# Side-chain substitutions in a minibinder against a microsporidian UBC core domain-containing protein

A tyrosine on a β-strand, flanked by leucine and valine side chains, marks the site examined here on a UBC core domain-containing protein from Microsporidia. The binder is a 67-residue miniprotein with three helices. All structures and effects described are computed rather than measured, and real binding may differ.

Target sequence: MAKRSLSIPALNRLKAEEKNLVSDAPECGFLAEPQLQSEGLKDYSTWDIYINGSEGSLYEGTVLHAAIEFSSDYPITPPKMRFVSKMFHPNIYSDGKVCISTLHVADDDPSAYESPDEKWTPVHGIRTIVLGVISILNEPNIVSPANVDASKMFKDDYEKYCNTVTALARKESLKRVEKK

Starting binder sequence: SKMTKEERKQNFLIIAVYSAAHQVKANGFDMRDVLYELLEEYGQKVTDEEFERLDTAARALLDELNQ

In silico complex, binder last:
Amino acid sequence: MAKRSLSIPALNRLKAEEKNLVSDAPECGFLAEPQLQSEGLKDYSTWDIYINGSEGSLYEGTVLHAAIEFSSDYPITPPKMRFVSKMFHPNIYSDGKVCISTLHVADDDPSAYESPDEKWTPVHGIRTIVLGVISILNEPNIVSPANVDASKMFKDDYEKYCNTVTALARKESLKRVEKK
Amino acid sequence: SKMTKEERKQNFLIIAVYSAAHQVKANGFDMRDVLYELLEEYGQKVTDEEFERLDTAARALLDELNQ
Repeated sequence: MAKRSLSIPALNRLKAEEKNLVSDAPECGFLAEPQLQSEGLKDYSTWDIYINGSEGSLYEGTVLHAAIEFSSDYPITPPKMRFVSKMFHPNIYSDGKVCISTLHVADDDPSAYESPDEKWTPVHGIRTIVLGVISILNEPNIVSPANVDASKMFKDDYEKYCNTVTALARKESLKRVEKK
Repeated sequence: SKMTKEERKQNFLIIAVYSAAHQVKANGFDMRDVLYELLEEYGQKVTDEEFERLDTAARALLDELNQ
């Protein structure tokens, strides 16, 4: 089984991000950890992300699960983020792939149908990616949808959208740890 | 964010249960060892009673993942 190798700079960057996330992520309502392989060895090329749905949001009382896969030359190129939890959301493809502008490399395509607004730069990392996703979960971008059905429902029948998302999130989420 | 220290702790504990259950399912690690290491890594102090509730919740979640 071939294992993808991170460059040494990518590995060092991700180890630095891990250290910073230990101090920050719980405050922001998420946890991000490299996946563990046998013997507890960390695989920094793939991370699990767990997001606690905010009180008052459609996701309240649920925990969402996503994964981020990093390229060997990170942070030069963006990672790919995919929800493992099944999602119904304008900016998430039906297979879970997250579609937000910061995960896209700027390009010279003169078509202009794809806005270059805030594309990927190496200043971005796990924290900013996840915070951006948390933000879009609560305020979808319906201008450039990845899921047209979700975007249409959001615009045309918001009550049905809320009921659909809430029911799906509860079905996909596992029992929440009770607070003391 | 204006979250209190206790609110930040509780957010972490909820998520740690999910992480621990998935780690045990994926790799067969001991649940208590995974929970303890997560708590130590993130500097989270819990009472013995809190730890038992985390272990119980994570095992319940693991059972659901195995269905």

In the starting model, binder helix 1 lies across this tyrosine, target Y50, and touches it through I15, Y18, S19 and H22. Helix 2 meets target V22 and E33, while helix 3 rests against a loop bearing target L174 and V177. Each design makes one substitution in the current lead, initially the starting sequence, and is compared with that lead.

## R8->L

Introducing R8->L into the binder lowers its predicted affinity for the target. R8, in helix 1, lies against target E27, and the leucine variant has no reliably modelled binding mode. A long, positively charged side chain plausibly suits this acidic neighbor better than a shorter hydrocarbon. R8 is retained.

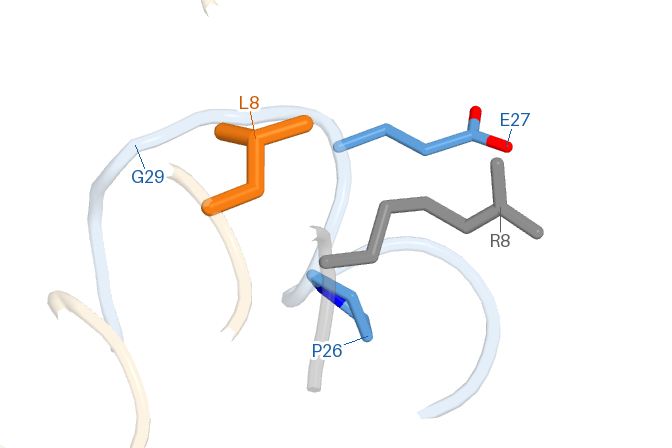
R8->L near target P26, E27 and G29, with the old side chain in gray, the new one in orange and target residues in blue. These views use one predicted model apiece and draw its polar contacts as dashes; the description keeps to bonds found in a majority of the models.

## N11->L

The substitution N11->L appears to hurt modelled binding. N11, also in helix 1, only grazes target N52 and K179, yet with leucine the binder cannot be placed with confidence. Such light contacts do not readily explain the loss, although leucine does give up the amide's capacity for hydrogen bonding. The current lead is unchanged.

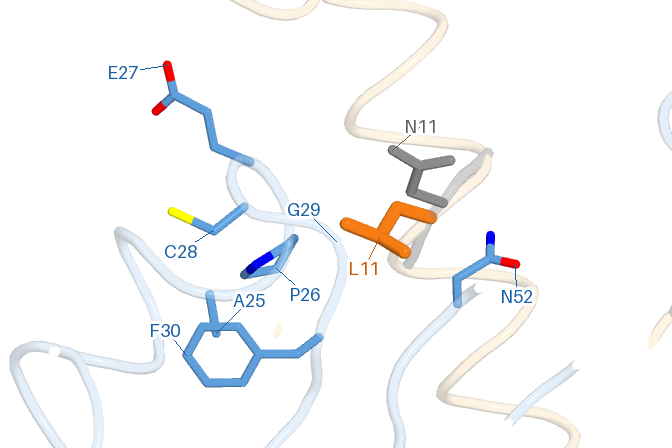
N11->L, with the variant laid onto the earlier design's pose, near target P26, E27, F30 and N52.

## Y18->V

Y18->V is predicted to give a worse binder. From helix 1, the Y18 ring rests against target Y50, V63 and L174, while its hydroxyl hydrogen-bonds to the backbone of target L174 and K175. No dependable complex emerges with valine, which probably lacks the reach to bridge the target's strands and loop and has no hydroxyl to offer. Y18 stays.

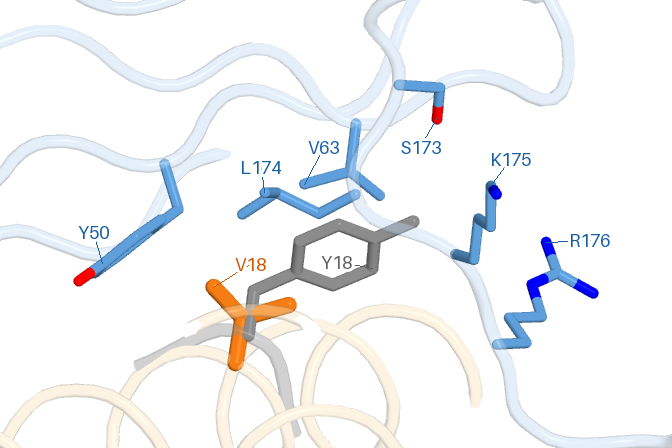
Y18->V among target Y50, V63, L174 and K175.

## I15->K

Modelling suggests that the binder loses affinity upon I15->K. I15 projects from helix 1 into a largely nonpolar patch formed by target F30, L31, Y50 and N52. The placement of the lysine variant is uncertain. A likely reason is the cost of stripping water from a charged amine in a patch with no acidic partner. The substitution is not carried forward.

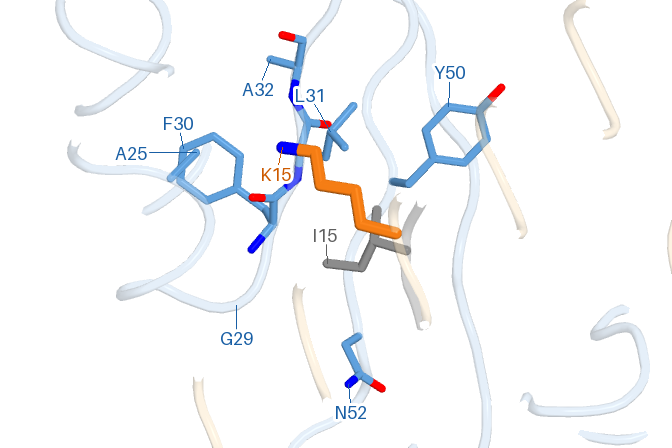
I15->K, with the variant superimposed on the earlier design's pose, beside target F30, L31, Y50 and N52.

## N27->Y

With N27->Y, predicted binding remains about level with the current lead. Binder N27, toward the end of helix 1, hydrogen-bonds to the backbone of target L36. Tyrosine also makes such a bond and adds packing against L36, while binder E41 loses contact with target V22. The gain and loss may offset each other, or both may matter little. The lead keeps N27.

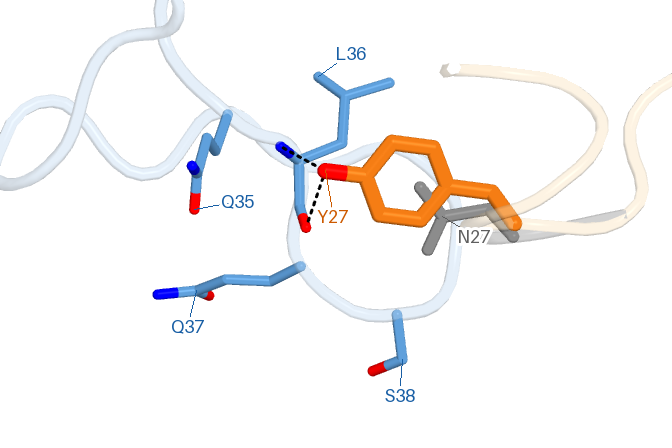
N27->Y beside target Q35, L36, Q37 and S38.

## E64->W

Introducing E64->W decreases the binder's expected affinity. E64, in helix 3, leans on target L174. Although a larger hydrophobic group could in principle cover more of a leucine, the tryptophan variant yields no trustworthy arrangement of the two chains. The rigid indole may be too bulky here, but no modelled contacts confirm this. E64 is retained.

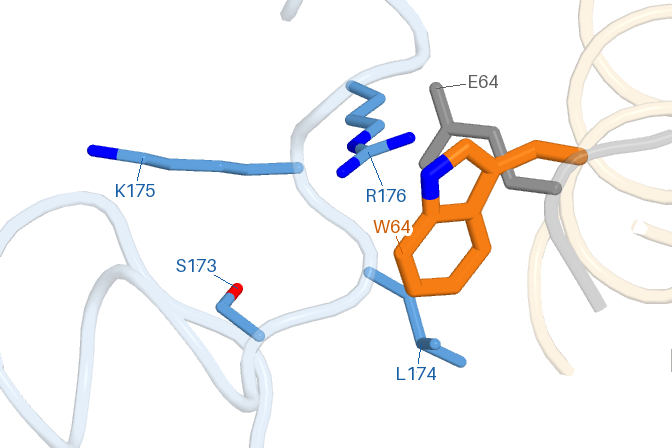
E64->W next to target S173, L174, K175 and R176.

## I15->L

I15->L appears to help predicted binding greatly. Leucine preserves the contacts of this helix 1 position with target F30, L31, Y50 and N52 and also reaches V63, although binder Y18 no longer packs against target L174.

The two side chains are isomers, but leucine branches one carbon farther from the backbone and is generally better suited to a helix. Taken with the lysine result, this suggests that the patch prefers a nonpolar residue and is sensitive to its shape. This design becomes the current lead.

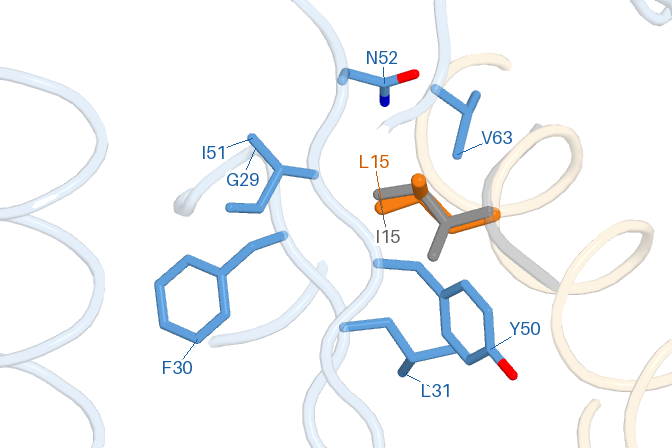
I15->L among target F30, L31, Y50, N52 and V63.

## A16->I

A16->I is predicted to make a far better binder. Both residues at this helix 1 position only brush target L31, so direct contact does not account for the size of the gain.

Elsewhere, the backbones of binder K2 and M3 gain hydrogen bonds to target E55, and M3 packs against it. Binder E41 is no longer close to the like-charged target E33. Against this, binder Y18 loses a hydrogen bond to target S173, and binder F29 parts from target L36. The larger side chain may subtly alter how the binder sits. I16 joins L15 in the current lead.

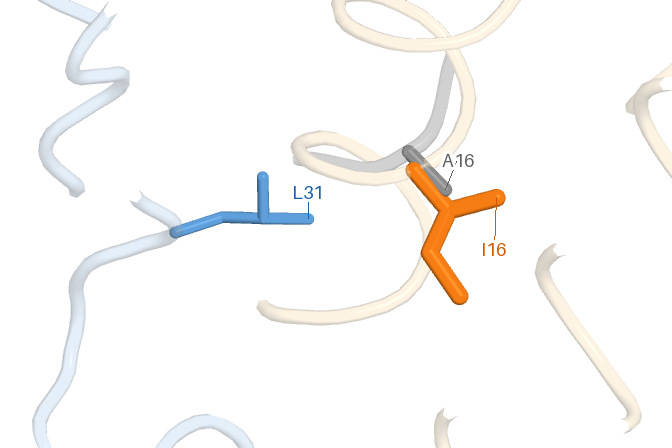
A16->I beside target L31.

## T56->A

Modelling suggests that the binder roughly retains its affinity upon T56->A. Neither threonine nor alanine at this helix 3 position makes a persistent contact with the target, which is consistent with a neutral result. The current lead keeps T56.

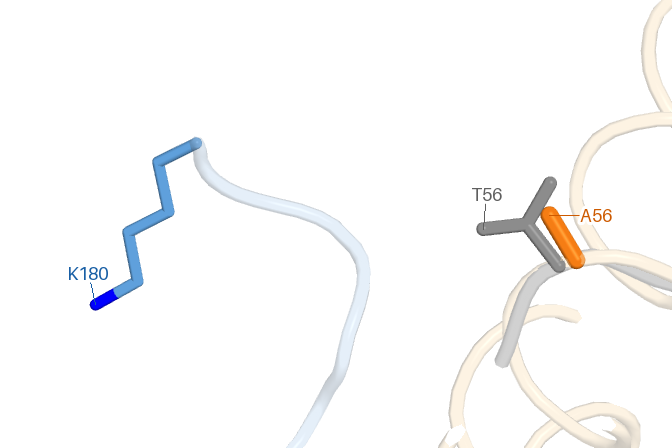
T56->A shown with target K180.

## N11->A

With N11->A, predicted binding deteriorates sharply relative to the current lead. In that lead, N11 of helix 1 sits against target N52 and forms a backbone hydrogen bond with it, a closer engagement than at the start. Alanine scarcely reaches N52, and binder M3 loses its packing against target E55. Since leucine and alanine both fare worse, the position seems to need the polarity or shape of asparagine, which is retained.

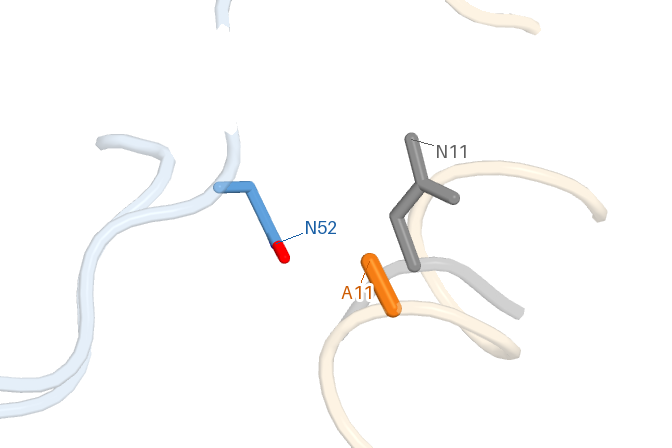
N11->A beside target N52.

## F12->M

Introducing F12->M greatly reduces computed affinity. F12, in helix 1, covers target A25, P26 and L31, whereas methionine keeps A25 and L31 but misses P26. The contacts of binder K2 and M3 with target E55 also disappear, and binder E41 again approaches target E33. Contacts gained between binder I14 and target K179, and between binder Y18 and target S173, apparently do not compensate. Aromatic rings often stack well on proline, an interaction that flexible methionine may be unable to reproduce. F12 stays.

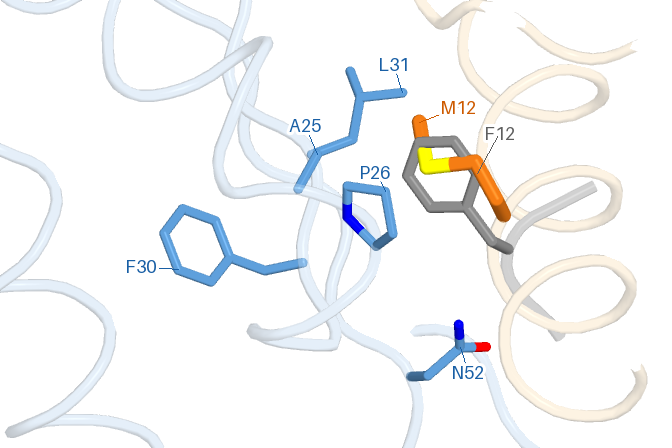
F12->M near target A25, P26 and L31.

## F12->L

F12->L appears to hurt modelled binding severely. With the ring that spans target A25, P26 and L31 removed, no reliable docking arrangement is found. Methionine and leucine are both hydrophobic, so their results imply that this surface favors the breadth and flatness of phenylalanine over nonpolar character alone. The current lead is unchanged.

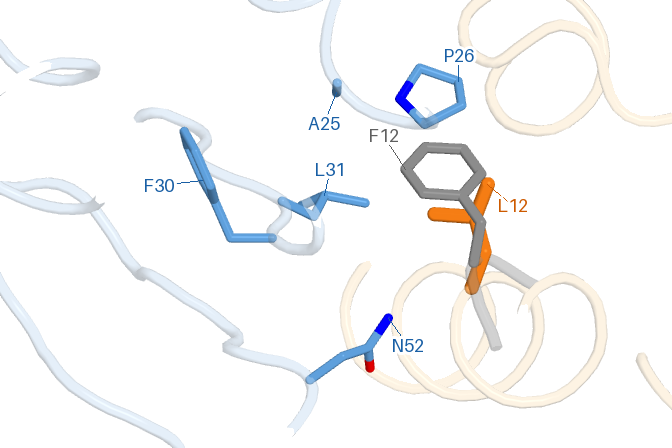
F12->L shown with target A25, P26, F30, L31 and N52.

## L61->Q

L61->Q is expected to give a much worse binder. In the current lead, L61 of helix 3 makes only glancing contact with target R176. Glutamine lies against target L174, while the backbone hydrogen bond from binder K2 to target E55 is lost. The local contacts do not explain so large a decline. One possibility is that leucine supports the binder's own helical packing better than a polar amide does. L61 is retained.

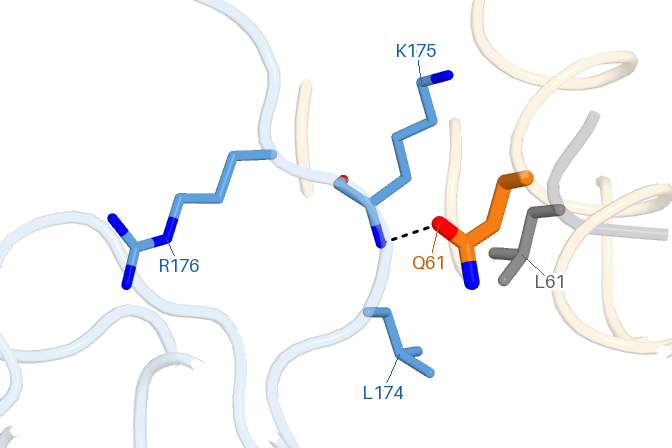
L61->Q beside target L174, K175 and R176.

## E41->K

Modelling suggests that the binder gains affinity upon E41->K. E41, in helix 2, touches target V22. Lysine keeps that contact and also lies against target E18 and E33, forming salt bridges with both. These attractions presumably outweigh its proximity to the positively charged target K42.

Elsewhere, binder N27 and F29 regain contact with target L36, and binder L38 meets target E33. The hydrogen bond from binder K2 and the packing of M3 against target E55 are lost, as is a contact between binder S19 and target L31. K41 is carried into the current lead.

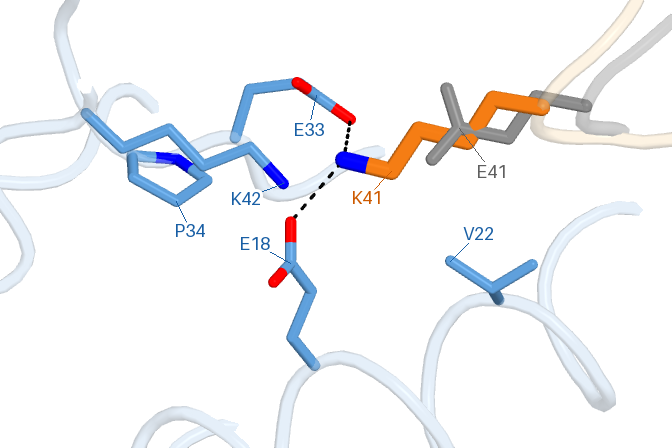
E41->K among target E18, V22, E33 and K42.

## I16->R

With I16->R, predicted binding falls far below that of the current lead. Arginine, like isoleucine, only skims target L31 from helix 1, but binder Y42 loses its hydrogen bond to the backbone of target A32. Direct contacts again say little. The advantage of isoleucine over both alanine and arginine suggests that moderate nonpolar bulk here helps position other interface residues. I16 is retained.

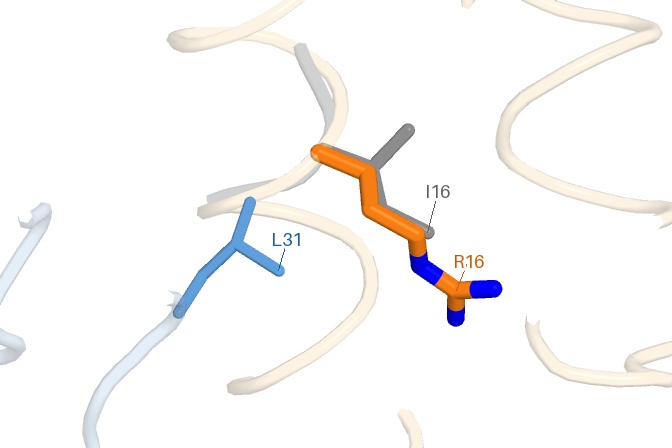
I16->R beside target L31.

## The combined design: I15->L, A16->I and E41->K

The best design overall carries I15->L, A16->I and E41->K. It is predicted to bind far better than the starting sequence, and its interface is modelled with confidence.

Final binder sequence: SKMTKEERKQNFLILIVYSAAHQVKANGFDMRDVLYELLEKYGQKVTDEEFERLDTAARALLDELNQ

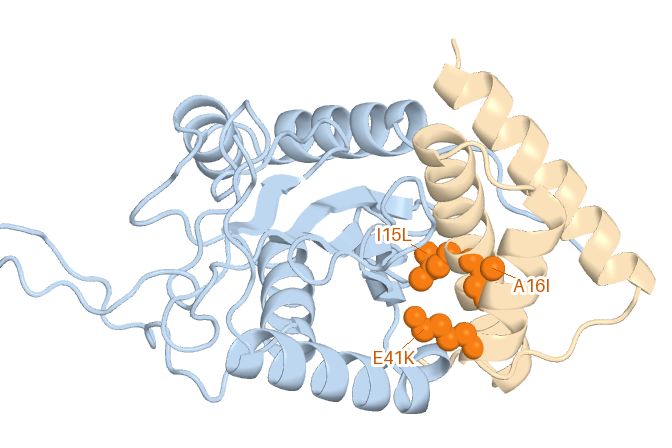
The whole final complex, with the target in pale blue, the binder in pale orange and the side chains introduced by I15->L, A16->I and E41->K as orange spheres.

## What the predictions favor against this target

The predictions favor an interface carried mainly by binder helix 1. It places phenylalanine at position 12 over target A25, P26 and L31, leucine at 15 in the patch around target Y50, and tyrosine at 18 between that patch and the backbone of target L174. Polar residues complement this core: arginine at binder position 8 forms a salt bridge with target E27 in the final model, asparagine at 11 engages target N52 and R176, and lysine at 41 in helix 2 pairs with target E18 and E33. Isoleucine at 16 and leucine at 61 are also preferred, possibly for indirect reasons, whereas positions 27 and 56 tolerate the substitutions tried.

In the binder, the predictions disfavor positive charge at 15 or 16, loss of the aromatic ring at 12 or 18, nonpolar replacements at 8 or 11, glutamine at 61 and tryptophan at 64. They favor nonpolar side chains shaped to the center of the site, with positive charges facing the target glutamates at its edge.